# Design review: a nanobody against a bacterial VOC domain-containing protein

The starting design is a 113-residue nanobody that lies across the strands and adjoining loops of a bacterial VOC domain-containing protein.

Target sequence: MKLNHIHVGVCDLTAALEWLDRVWKLKPQFHNERMATISFGSFILILDAAEVDSPATIGFESDDCDRDFKAVLERGAVALESPGNKAWGARAAYIQGPGKLKFEIEGPLG

Starting nanobody: DVQLVESGGGLVQPGGSLRLSCAASESISHSFLMAWYRQGPGEQRELVAVILRTGETSYADSVKGRFTISRDNAKNMVYLLMSNLRPEDTAVYYCNRNNNGPWGQGTQVTVSS

Computed backbone of the complex, before any changes:
């Protein structure tokens, strides 16, 4: 598995993008009213417009979501959501990390 | 890792059209975004077009209205349809997945009268 993206819900997407531009001089590669993508080089920050701010979810790319999910559970991870095919064209699973961190394992459809 | 191979470049007159293709070695349906970049002689690589896995697209101002990005997840293909080409569009064009490495060799587009 390889770190691919970090997902954060923000209640004010415009303000978040202005902050990133001002503080880090980073501009999105894609932006509309619902979301934005910002490259940090080795990974993508994905900002979603939401009713409330959310904790970050750390997304790993996997070539076999079910295999990697099973492996992390065997190492003691607590599941939040078992592998499932998503409407956006990926198979994803979610595990609880330390503190409020959440992790996504995402790969090809099953 | 997913390997990407660009093709479809060539020599074309101003005002002409070309369609670039990007063949992926594996499924790209889960790839959050696919993009085309270009690099002219002595220039830095610049973003040209983006397509999300949702089908939503974005373009650099210099190519808006002239270029169209599309993806065919069933065939593991990404395309760049270039219309009304100008000399300043001369560059090596690169396909990229999730704005991440590694970069392929690209495909040369040359627009000259």
């Amino acid at each position: 598995m390889k770190l691919n993206h970090i997902h954060v819900g923000v209640c004010d997407l415009t303000a978040a993008l202005e902050w990133l531009d001002r503080v880090w001089k980073l501009k999105p590669q894609f932006h509309n009213e619902r979301m934005a993508t910002i490259s940090f080089g080795s990974f993508i920050l994905i900002l979603d417009a939401a009713e409330v701010d959310s904790p970050a979810t750390i997304g790993f790319e996997s070539d076999d979501c079910d295999r990697d999910f099973k492996a992390v559970l065997e190492r003691g991870a607590v599941a939040l959501e078992s592998p499932g095919n998503k409407a956006w064209g990926a198979r994803a699973a979610y595990i609880q990390g330390p503190g409020k961190l959440k992790f996504e394992i995402e790969g090809p459809l099953g | 890792d997913v390997q990407l191979v660009e093709s479809g470049g060539g020599l074309v007159q101003p005002g002409g059209s070309l369609r670039l293709s990007c063949a992926a070695s594996e499924s790209i349906s889960h790839s959050f975004l696919m993009a085309w970049y270009r690099q002219g002689p002595g220039e830095q690589r610049e973003l040209v077009a983006v397509i999300l896995r949702t089908g939503e697209t974005s373009y650099a101002d210099s190519v808006k209205g002239r270029f169209t990005i599309s993806r065919d997840n069933a065939k593991n293909m990404v395309y760049l349809l270039m219309s009304n080409l100008r000399p300043e569009d001369t560059a090596v064009y690169y396909c990229n997945r999730n704005n991440n490495g590694p970069w392929g060799q690209g495909t040369q587009v040359t627009v000259s009268s």

All structures here are computed, so every effect on binding is a prediction, not a measurement. Numbering runs sequentially along each chain and follows no antibody scheme.

In CDR1, H30 hydrogen-bonds to target E61, while F32 and L33 cover a patch around target T37, I44 and I46. CDR2 gathers around target F30, with salt bridges from R53 to target E106 and from E56 to target R34. CDR3 pairs R97 with target E61 and also reaches target Q29, S42 and I44. Each step modifies the reference, meaning the best design so far, and is compared with it.

1. T57S in CDR2 leaves predicted affinity about the same. Threonine and serine both only graze target F30, so the missing methyl group appears to matter little. The starting design remains the reference.

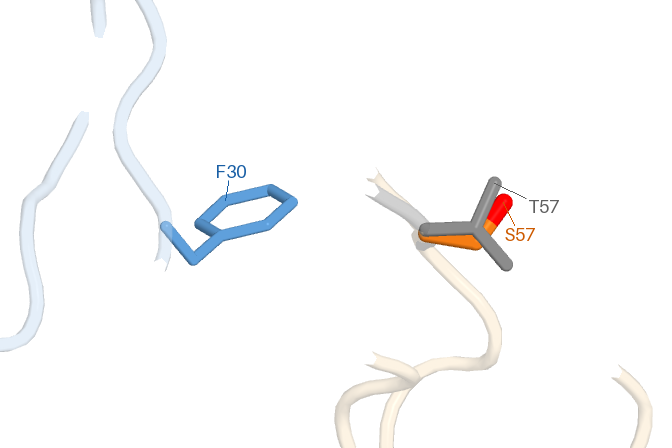
Binder T57S beside target F30, with the old side chain in gray, the new one in orange and the target in blue. Here and below, any dashes link polar atoms that lie close in one sampled model; the text follows the consensus of the predictions, so the two can differ.

2. With H30W and L52E, predicted affinity is lower, and neither is kept. Tryptophan still rests against target E61, A90 and G107, but loses the hydrogen bonds to E61 and the G89 backbone, along with the P108 contact. Binder E52 trades packing against target F30 for a hydrogen bond to N32 and a salt bridge with R34. Either substitution could be responsible.

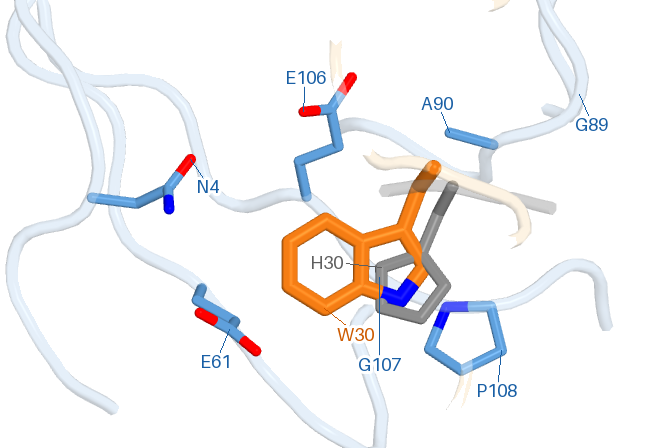
Binder H30W among target N4, E61, G89, A90 and E106 to P108.

3. L52I and N99L give higher predicted affinity, and both enter the reference. Binder L99 keeps asparagine's contact with target Q29 and adds S39, while I52 holds target F30 but loses M35 in this model. Leucine may suit this strand surface because it can pack without burying a polar amide, although its effect cannot be separated from that of L52I.

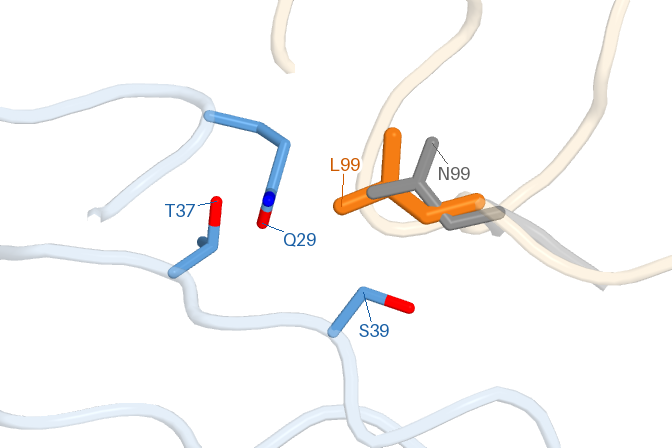
Binder N99L with target Q29, T37 and S39.

4. The pair H30V and N98L lowers predicted affinity and is dropped. Valine cannot reproduce histidine's hydrogen bond to target E61 and finds no stable contact. Binder position 98 gives up a hydrogen bond to target N4 and packing against I44, meeting Q29 and S39 instead. The nanobody shifts, plausibly because two polar anchors disappear together.

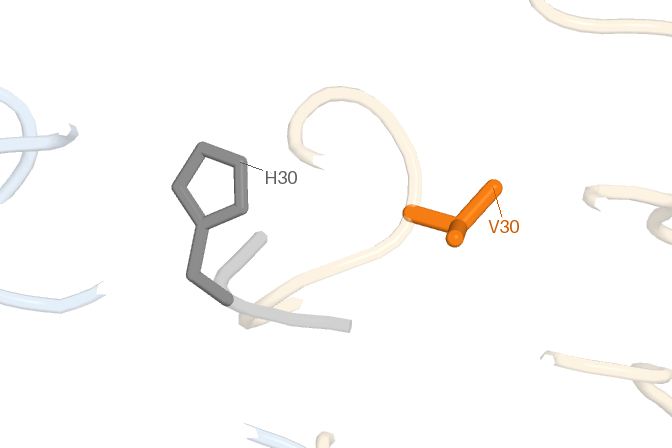
Binder H30V, with the old binder laid onto the new pose and no target residue near enough to draw.

5. After R53N, predicted affinity is essentially unchanged, and the reference keeps arginine. Asparagine preserves the contact with target W88 but forfeits the salt bridge with E106, which suggests that this charge pair contributes little overall.

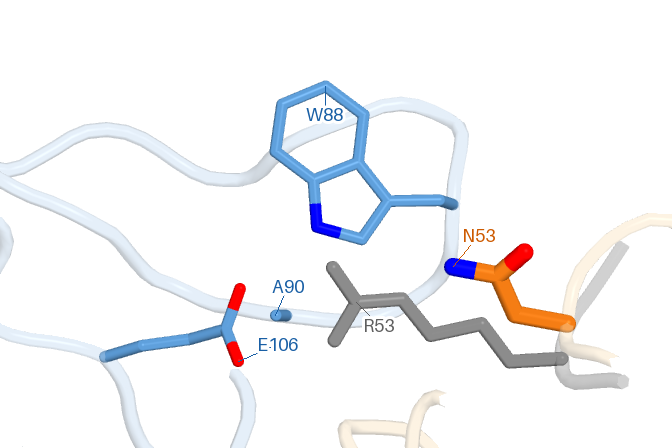
Binder R53N near target W88, A90 and E106.

6. Combining L33I with T57S raises predicted affinity, and both are carried forward. T57S was neutral alone in step 1, so L33I is the likelier cause, but the contacts do not explain the gain. Leucine packs against target T37, whereas isoleucine only brushes Q29, F30 and T37. Elsewhere, binder F32 picks up target E106, and binder R97 comes close to the similarly charged target K2.

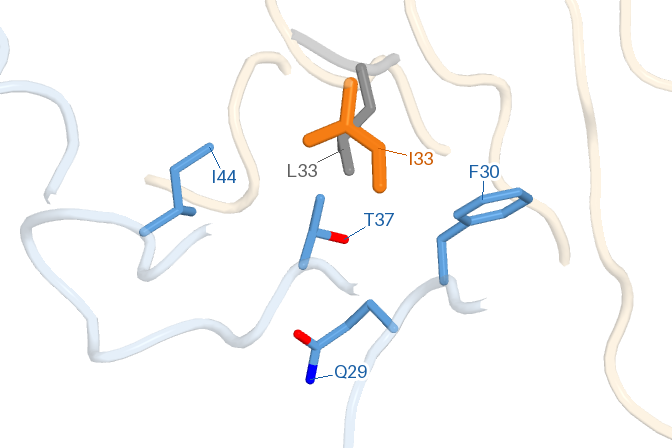
Binder L33I with target Q29, F30, T37 and I44.

7. S58G makes no appreciable difference to predicted affinity and is not adopted. Glycine loses most of serine's contact with target F30, and binder R97 is no longer close to target K2. These changes may be minor, or they may offset each other.

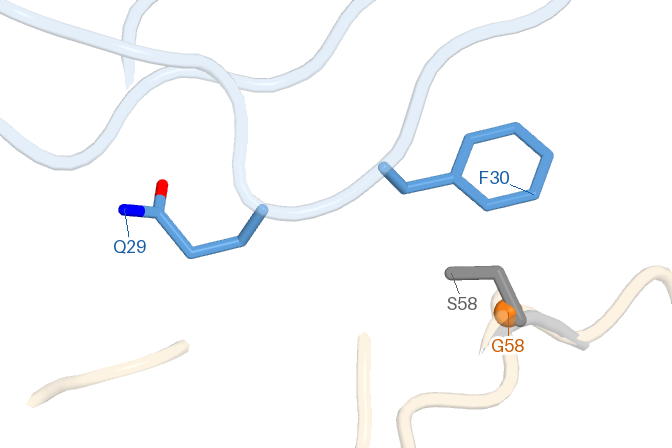
Binder S58G beside target Q29 and F30.

8. When S29A and H30G are made together, predicted affinity is far lower, so the reference stands. Alanine lacks the hydroxyl that bonds to the backbone of target G89. Glycine removes the ring that bonds to target E61 and fits against A90, G107 and P108, and it may also loosen the loop. Binder N98 loses its hydrogen bond to target N4 as well.

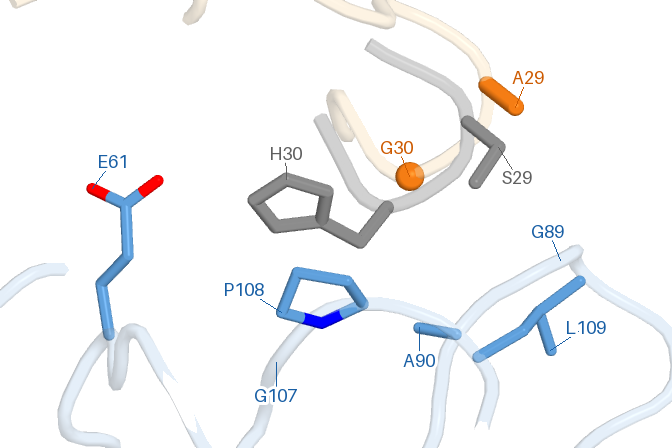
Binder S29A and H30G with target E61, G89, A90 and G107 to L109.

9. H30G, this time with R53K, again makes predicted affinity far lower, and both are discarded. Lysine retains arginine's packing against target W88 and its salt bridge with E106, while binder G30 has no lasting contact. Since position 53 tolerated a larger change in step 5, loss of the histidine is the probable cause.

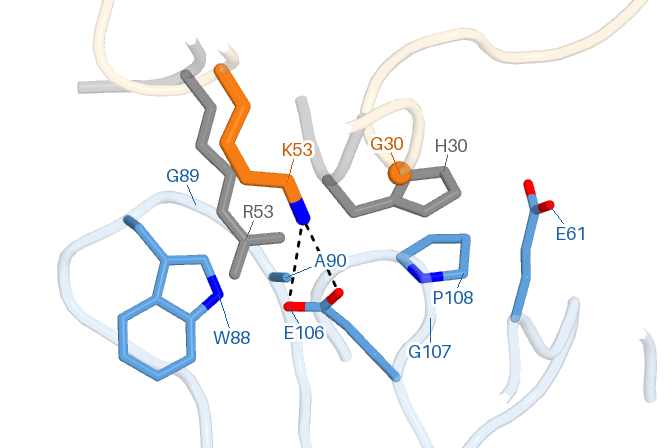
Binder H30G and R53K with target residues including E61, W88, A90, E106 and P108.

10. For T54N with L99N, predicted affinity is much lower, and neither is retained. Binder position 54 is peripheral, skimming target W88 before and R34 afterward. Binder N99 hydrogen-bonds to target Q29 and still meets S39, but loses leucine's packing against Q29 and I44 and its backbone hydrogen bond to S39. Together with step 3, this suggests that nonpolar bulk is useful at 99, though neither step isolates it.

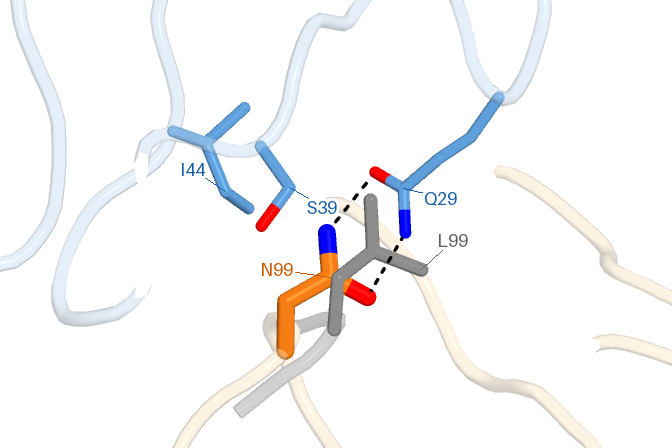
Binder L99N with target Q29, S39 and I44.

11. I33V and E56R send predicted affinity far lower and are set aside. The nanobody cannot be placed reliably, so there are no new contacts to read. In the reference, E56 lies against target F30, hydrogen-bonds to N32 and forms a salt bridge with R34. Arginine would bring a positive charge toward that target arginine, a plausible penalty, but shortening binder I33 may also contribute.

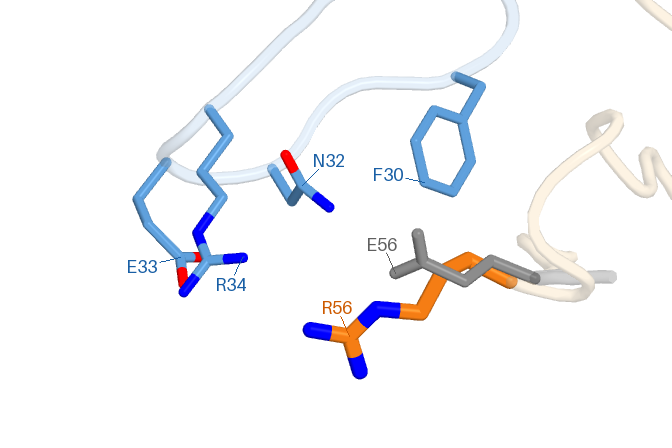
Binder E56R near target F30, N32, E33 and R34.

12. With F32V alone, predicted affinity is higher, and this design becomes the reference. Valine keeps the contacts with target I44 and I46 and sheds phenylalanine's contacts with H5 and E106. Binder N98 also takes over from L99 in touching target I44. A compact aliphatic side chain may fit the two isoleucines without crowding their polar neighbors.

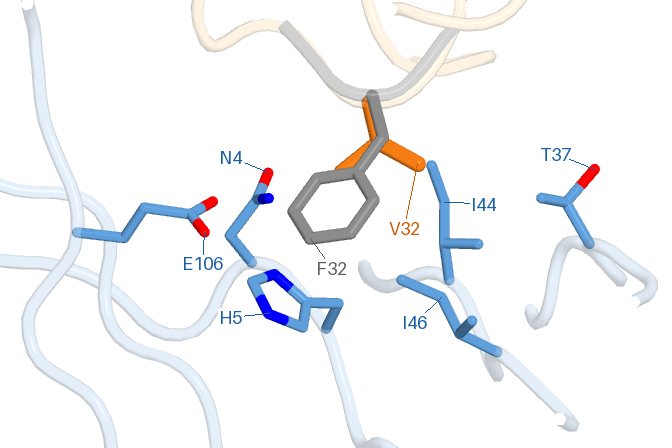
Binder F32V among target N4, H5, T37, I44, I46 and E106.

13. S27P plus L99Y leaves predicted affinity roughly level, and the reference is unchanged. Proline meets target P108 just as serine does. Tyrosine adds packing against target T37 and I44 and a hydrogen bond to T37, but binder V50 loses target Q29, and binder N100 loses its bond to the target S42 backbone. A ring seems to fit at 99, with gains and losses perhaps cancelling.

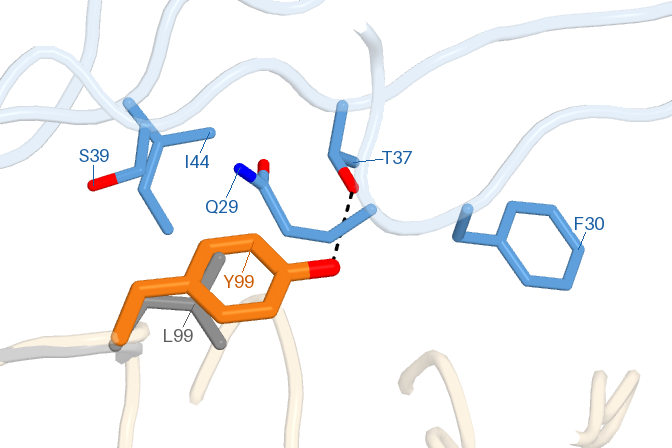
Binder L99Y with target Q29, F30, T37, S39 and I44.

14. H30Q and I52Y yield far lower predicted affinity and are not kept. No dependable binding arrangement emerges, so any explanation is tentative. Glutamine can hydrogen-bond but may not reproduce the histidine ring's fit against target E61, A90, G107 and P108. Tyrosine may be too large for the place binder I52 occupies against target F30 and M35.

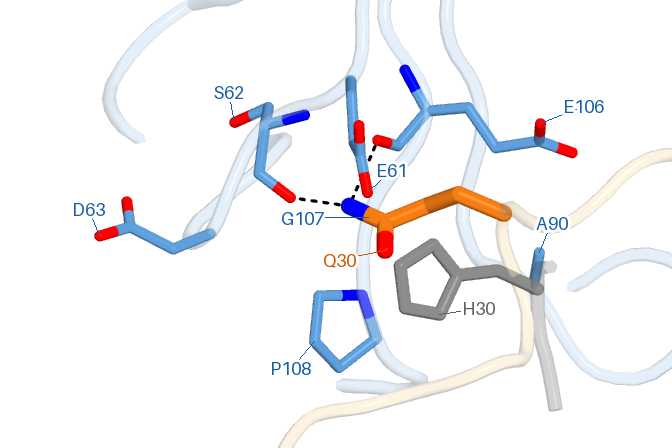
Binder H30Q with target E61 to D63, A90 and E106 to P108.

15. With R53H and N98D, predicted affinity is much lower, and the reference holds. Binder H53 keeps target W88 and loses the E106 salt bridge, the same pattern that was harmless in step 5. Suspicion therefore falls on binder D98, which still hydrogen-bonds to target N4 but loses I44 and places a negative charge near target E61.

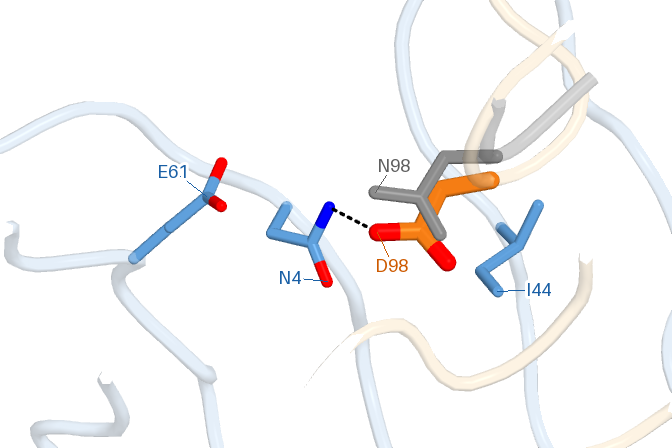
Binder N98D with target N4, I44 and E61.

16. S29V paired with R53L leaves predicted affinity far lower, and neither is adopted. The modeled placement is too uncertain to show what happens at the interface. Valine cannot make serine's side-chain hydrogen bond to the target G89 backbone, and leucine cannot form a salt bridge with target E106. Step 5 argues against that bridge being the whole explanation, leaving the lost hydroxyl or a poor fit of either new side chain as possibilities.

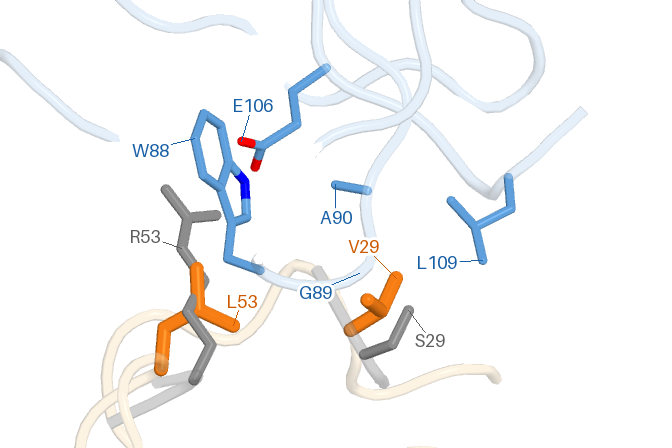
Binder S29V and R53L with target W88, G89, A90, E106 and L109.

The best design overall is the reference from step 12, which carries F32V, L33I, L52I, T57S and N99L. Its predicted affinity is far higher than that of the starting design, and its interface is modeled with confidence.

Final nanobody: DVQLVESGGGLVQPGGSLRLSCAASESISHSVIMAWYRQGPGEQRELVAVIIRTGESSYADSVKGRFTISRDNAKNMVYLLMSNLRPEDTAVYYCNRNLNGPWGQGTQVTVSS

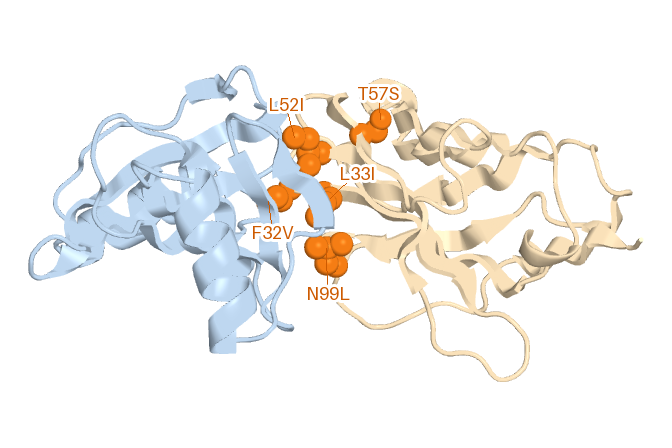
The whole final complex, with the target in pale blue, the binder in pale orange and the side chains that differ from the start as orange spheres.

The predictions favor a binder that combines well-placed polar anchors with modest aliphatic packing. The clearest anchor is binder H30, which hydrogen-bonds to target E61 and the G89 backbone while resting against A90, G107 and P108. Every design that replaces it has lower predicted affinity, although each carries a second substitution. Around it, the favored design keeps a small hydroxyl at S29 for target G89, a neutral amide at N98 for target N4, and an acid at E56 for target R34. Binder R97 and N100 add polar contacts with target E61 and S42, but their substitution is untested.

For packing, the predictions favor valine over phenylalanine at binder position 32, facing target I44 and I46. With less certainty, they favor isoleucine at 33, isoleucine at 52 against target F30 and M35, and leucine at 99 against target Q29 and S39, where tyrosine also appears acceptable. Binder positions 27, 57 and 58 show some latitude, and 53 accepts asparagine, which still touches target W88. The predictions argue against replacing binder H30, removing the hydroxyl at 29 or returning to asparagine at 99, and against placing a negative charge beside target E61 or a positive one beside target R34.